Q: The target is a BlaI/MecI/CopY family transcriptional regulator from a Clostridiaceae bacterium: MRKSGSPRESVKESVKESVSEKAKESTKVPSKSTRISDAEWQVMNVIWNQGKTTSRDIIRQLEKETNWSEMTIRTLIGRLVKKKVAGYEIDKNDKRIYYYYPIIEREQCIKEETNIFLKKFYDGALSSMLSSFVKKDQLTREEMDELINILETSRGHFCRLDN

The starting nanobody, numbered sequentially, is: QVQLVESGGGLVQAGGSLRLSCAASGSIDDFMRIGWYRQAPGKQRELVAVIPIDDKIEYADSVEGRSTISSDNAKNTVYLQLSSLKPEDTAVYYCNAGIFWSSGDRDAEDYWGQGTQVTVSS

Modelled complex:
């Protein structure tokens, strides 16, 4: 992955992510360019929770949650950096120490993954997913009331309900 | 451990070109960075060009526009193409890698090749 001089390899990945003008910003939704694996997701959760952090601290946390070797975790971190989901900076005093931070926010990644899921299983319609839960009577009264409250609060932000 | 072996150095006239090669004994796909430094007699070792893991390639000002760094990941080899060579480019050129596999607090360990001499005659 270390083509250089002509940044052809990097440009391909970068161009696919950034080829969007305004209409093209939606290309982040379908895609492979920001899609991360389940394992990479677990690593990103640690980075999002810790903020700017080191591989040692990431590994320490993931040893509590997984059976992964240190090598596996470091490989996953590198993949996240290559995908531009995480960034890094190098310690000023020791060039072998890196600090990692999120480039893509957790909410944006969740939104993209949710949209892919909805498109694949519910033809992109959130209402279809909710309808399936309601029809199966799978919501408790408390869950239903909570959903109604969330929806009512959101309608208030649009403020121009049919007056 | 990773070994780095440089080749392609030699004597060249000013204005000429050379391509240096650095063959790594392991996969370079996962290196945190790989690139070239040089050391002229009586001077400190200085960066020439580096490919970091995020592909934001960096060139020293002294060779910008006259050098191109590239890699062939299938061959685990990094190249430095030097053109419009000047006598000031005379130096030992070293391959350097920061290897992803570090223990403890470190993400990369530095590995250095033995160097290849480039001599530019005036």

Where do they meet?

A: On target helices carrying R56, M71, R74 and K82, strands carrying Y88, Y98 and Y100, and a loop around R96. The surface is rich in basic and aromatic side chains. All structures and outcomes here are computed, not measured.

Q: What does G98F do in the nanobody's CDR3?

A: It is predicted to weaken binding. The glycine has no stable contact, and the mutant cannot be placed reliably, leaving the cause unclear.

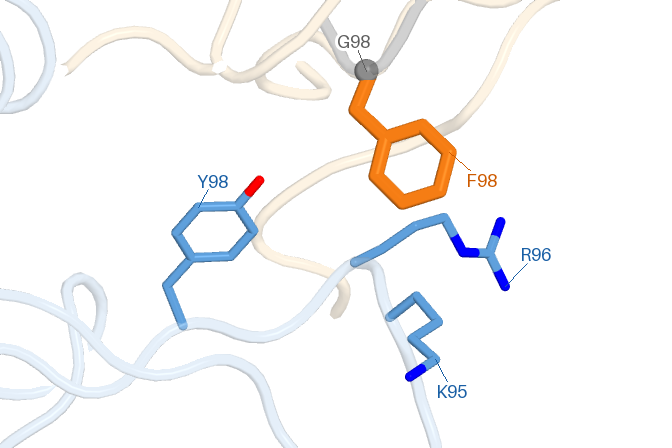
G98F overlaid on the starting pose near target K95, R96 and Y98, with old side chains gray, new ones orange and target residues blue. In every panel, a dashed line is a polar contact in that particular model; only those that persist from model to model count as bonds in the text.

Q: And I34P, D55Y and F100P together?

A: They score far below the start, with no dependable pose. Of the three, only F100 had steady contacts, with target R74 and I77. The prolines may distort the backbone.

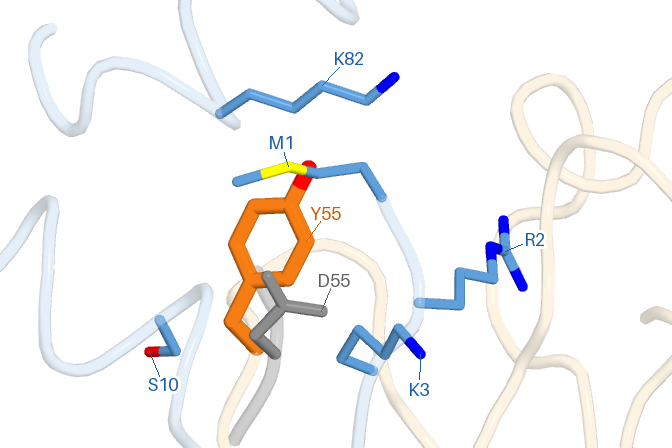
D55Y overlaid on the starting pose near target R2, K3 and K82.

Q: What about M32L in CDR1?

A: It is computed to be favorable and becomes the current lead. Like methionine, leucine rests against target Y98, and its less flexible side chain may suit that ring. The pose adjusts, with the nanobody's F100 replacing W101 against target M71.

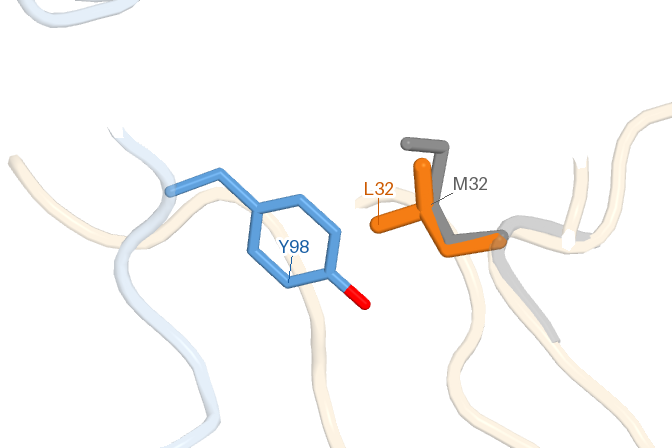
M32L beside target Y98.

Q: How do K56R, F100M and S102A fare on that background?

A: The mutant scores below the current lead. M100 keeps target R74 but loses M71, and the nanobody's W101 loses its backbone hydrogen bond to R74. Positions 56 and 102 only graze the target throughout.

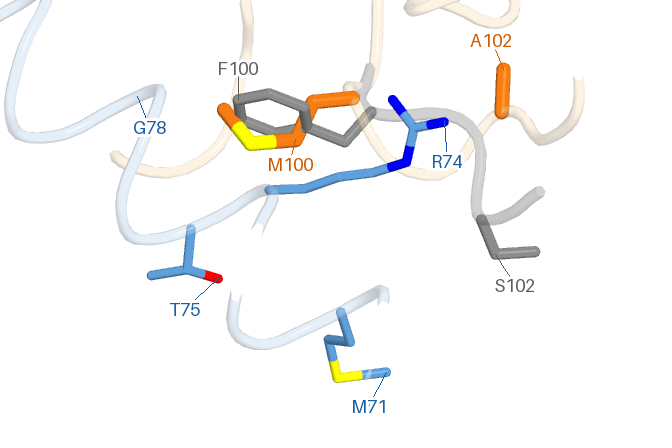
F100M and S102A near target M71, R74 and T75.

Q: What if G98F is added to the current lead?

A: It is expected to hurt. The new ring lies against target K95 and R96, but the nanobody shifts, losing hydrogen bonds from R33 to target Y98 and from G104 to target R74. Those losses may outweigh the gain.

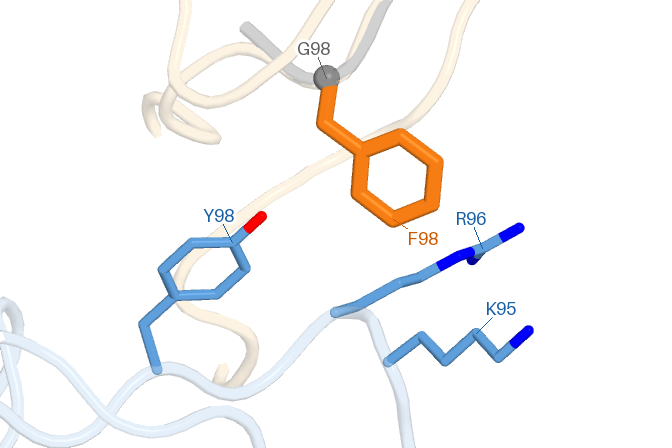
G98F with target K95, R96 and Y98.

Q: And G98F with W101A and R106Y?

A: This combination is predicted to be beneficial and is carried forward. F98 again meets target K95 and R96, while A101 preserves the backbone bond to target R74. The nanobody's R106 sat beside target R96, positive against positive. Tyrosine instead hydrogen-bonds to R96 and nestles against target D94, R96 and I97. Relieving repulsion plausibly helps, though no mutant isolates it.

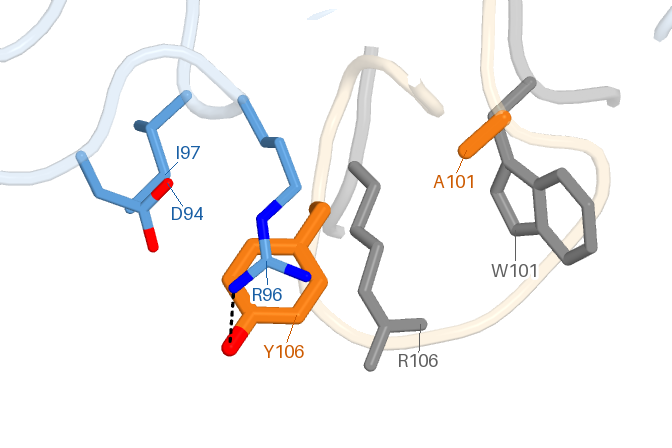
R106Y and W101A, with target D94, R96 and I97.

Q: What happens with F100L, G104T and Y106H?

A: They are predicted to weaken binding sharply. L100 keeps target R74 but loses I77, and T104 lacks glycine's backbone bond to target R56. The smaller H106 retains target R96 but gives up D94 and I97.

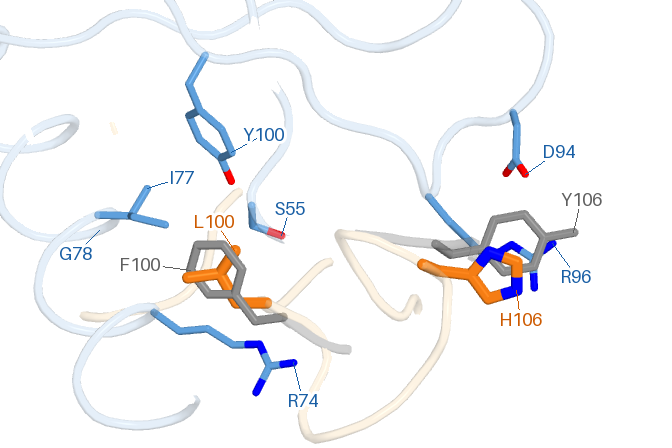
Y106H and F100L near target R74, I77, D94 and R96.

Q: How about R33K, Y59R and S102W?

A: The set is computed to be unfavorable. W102 gains packing against target E70, but as the pose moves, the nanobody's Y106 leaves target I97. Position 33 stays marginal, and 59 has no lasting contact either way.

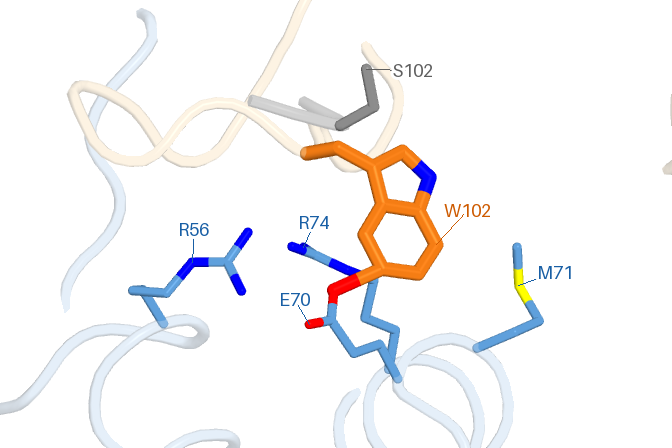
S102W among target R56, E70, M71 and R74.

Q: And R33W, Y59A and Y106D?

A: They score far below the current lead and yield no reliable pose. Losing the ring that covered target D94, R96 and I97 is one possible cause.

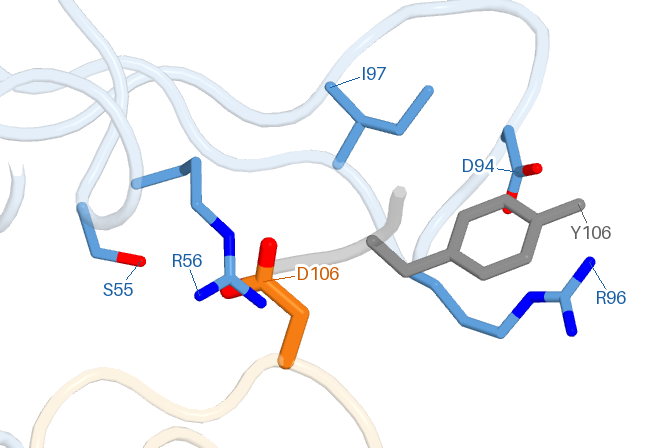
Y106D overlaid on the earlier pose near target D94, R96 and I97.

Q: What does A108D do alone?

A: It is predicted to be deleterious. Aspartate hydrogen-bonds to target Y98, but alanine's backbone bond to target R96 disappears, and the nanobody's F98 leaves target K95 and R96. The larger, charged side chain may push CDR3 out of place.

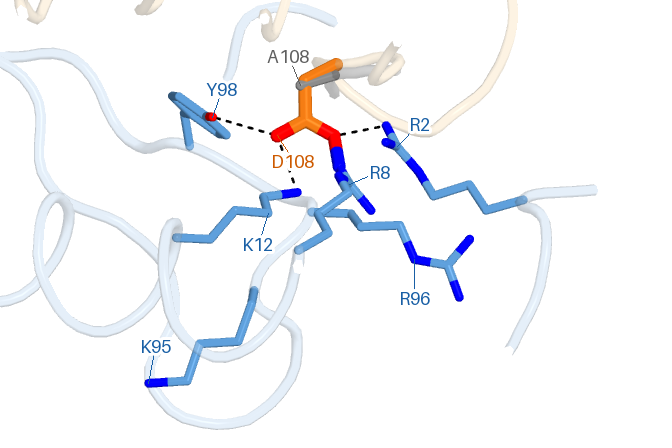
A108D near target K95, R96 and Y98.

Q: What about D54T, F100L and D110N?

A: Together they are expected to hurt badly. In CDR2, D54 made a backbone bond to target K84 and leaned on Y88, whereas threonine only brushes both. L100 loosens from target R74 and I77, and N110's new packing on target R96 apparently cannot compensate.

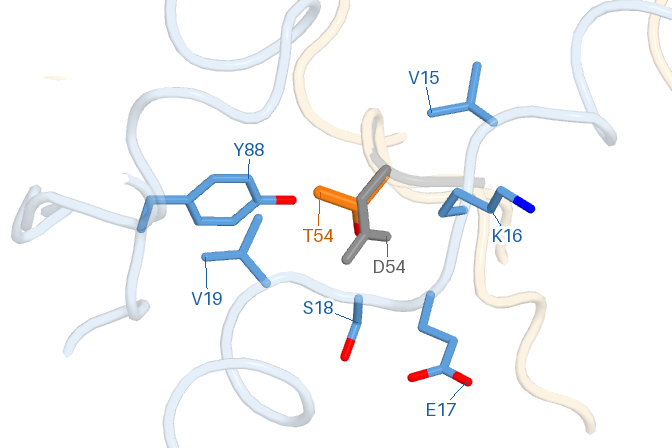
D54T near target K16, E17 and Y88.

Q: How do R33Q, V50G and F100T fare?

A: They are computed to be highly unfavorable, and the nanobody docks differently. Q33, replacing a peripheral arginine, meets target M71, T72 and T75, while G50 skims M71. T100 loses phenylalanine's hold on target R74 and I77.

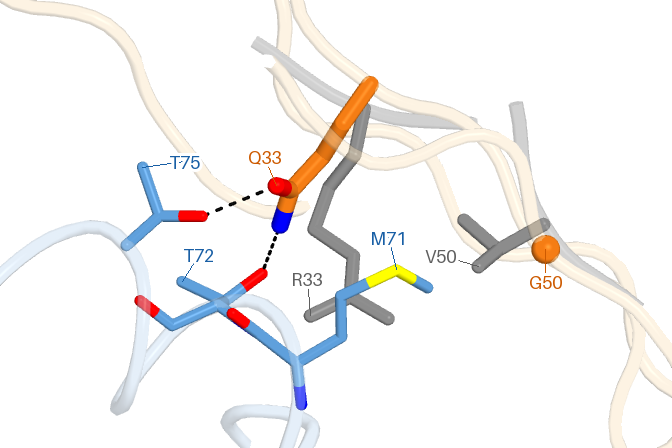
R33Q and V50G near target M71, T72 and T75.

Q: And L32I, R33I and F98Y?

A: This mutant scores far below the current lead. I32 adds target Y88 to its contact with target Y98, I33 remains peripheral, and the nanobody's new Y98 keeps target K95 but loses R96. These modest differences hardly explain the drop.

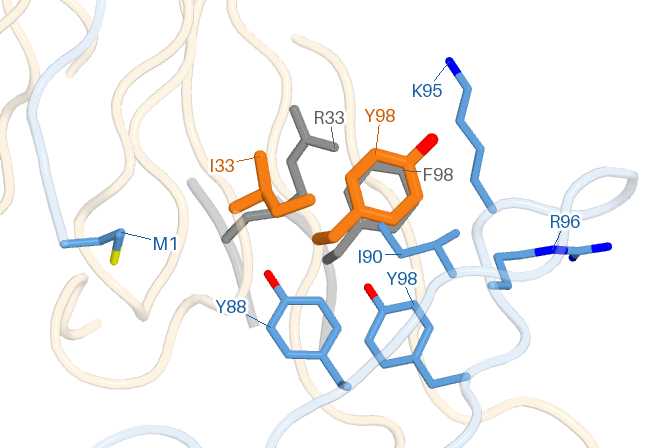
F98Y and R33I with target I90, K95, R96 and Y98.

Q: What happens with P52V, D54V and D107W?

A: They are predicted to be severely deleterious, and no trustworthy pose emerges. P52 was marginal, but D54 held target K84 and Y88, and D107 hydrogen-bonded to target S55, R96 and Y98. Bulky tryptophan probably fits that polar niche poorly.

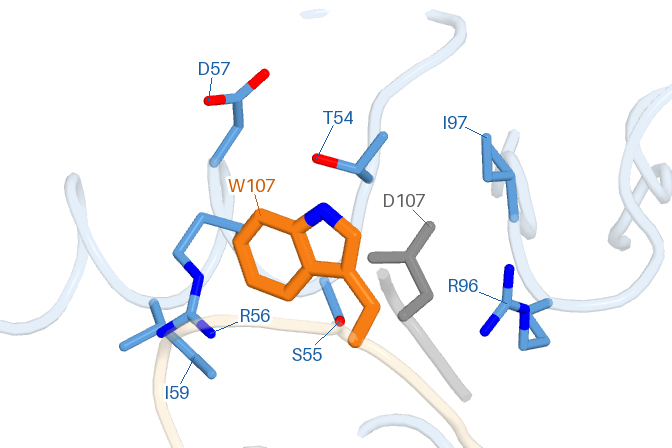
D107W overlaid on the earlier pose near target S55, R56 and R96.

Q: How about K56R, F100M and A108G?

A: They are predicted to strengthen binding and give the new current lead. Flexible M100 spans target M71, R74 and T75, where phenylalanine met R74 and I77. G108 gives up alanine's close contacts and position 56 stays peripheral, but the nanobody's R33 and F98 now engage target Y98. K56R and F100M also appeared in a lower-scoring mutant, so their value may depend on the surrounding residues.

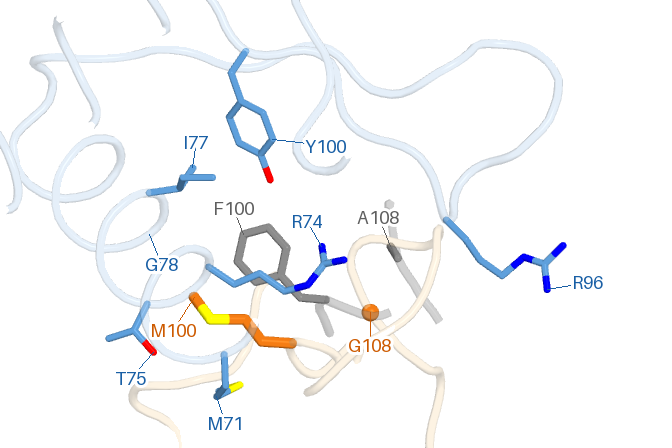
F100M and A108G near target M71, R74, T75 and R96.

Q: What does D30N do in CDR1?

A: It is predicted to be neutral, so D30 stays. Aspartate only brushes target M71, and asparagine makes no steady contact. The nanobody's D54 loses a hydrogen bond to target Y88 and M100 leaves target T75, at no clear cost.

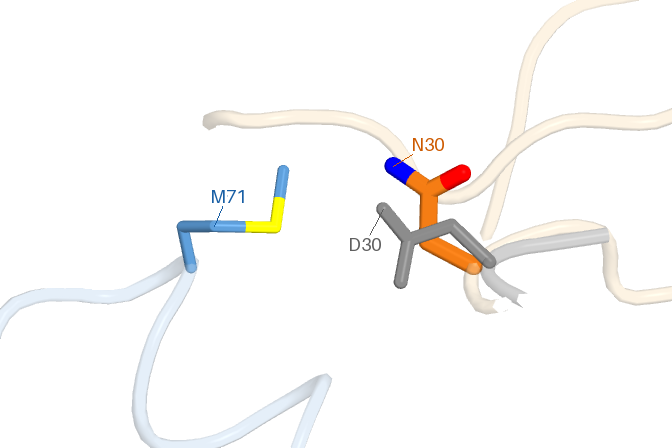
D30N near target M71.

Q: And R33T, R56S and D107N?

A: They are expected to hurt greatly. T33 loses arginine's hydrogen bond to target Y98, while position 56 stays marginal. N107 keeps most of aspartate's contacts but loses the bond to target Y98's backbone, along with a charge that may suit this basic surface.

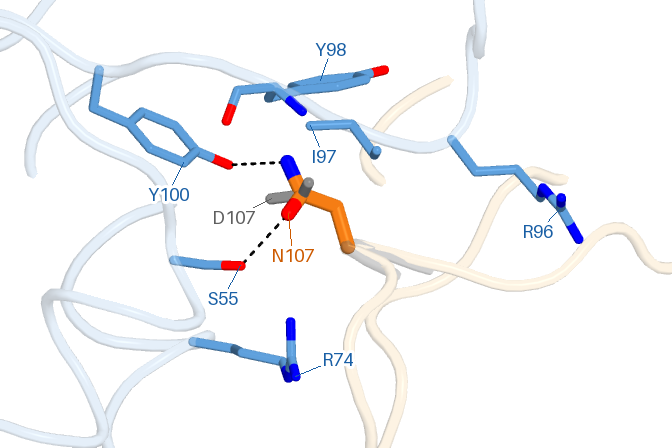
D107N among target S55, R74, R96, Y98 and Y100.

Q: Which design comes out best overall?

A: The one carrying M32L, K56R, G98F, F100M, W101A, R106Y and A108G. It scores far above the start, with moderate confidence in its predicted interface: QVQLVESGGGLVQAGGSLRLSCAASGSIDDFLRIGWYRQAPGKQRELVAVIPIDDRIEYADSVEGRSTISSDNAKNTVYLQLSSLKPEDTAVYYCNAFIMASSGDYDGEDYWGQGTQVTVSS

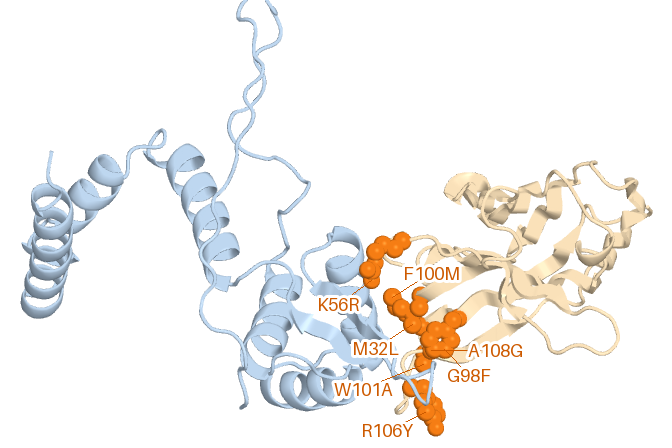
The final complex, with the target pale blue, the nanobody pale orange and side chains that differ from the start as orange spheres.

Q: What does this target want from a binder?

A: The predictions favor a CDR3 that combines packing with hydrogen bonds. D107 bonds to target S55, R96, Y98 and Y100, while aromatic F98 and Y106 lie against target R96. A large hydrophobic residue at 100, finally methionine, meets the target's R74 helix. Small residues suit 101 and 104, which bond through their backbones, and also 108.

Outside CDR3, they favor leucine at 32 and arginine at 33 against target Y98, with I53 and D54 against target Y88. The charge at 30 appears dispensable.

They disfavor aspartate at 108, and F98 without accompanying mutations. Replacing R33, D54, Y106 or D107, or putting leucine, threonine or proline at 100, also looks risky, though that evidence comes only from combined mutations.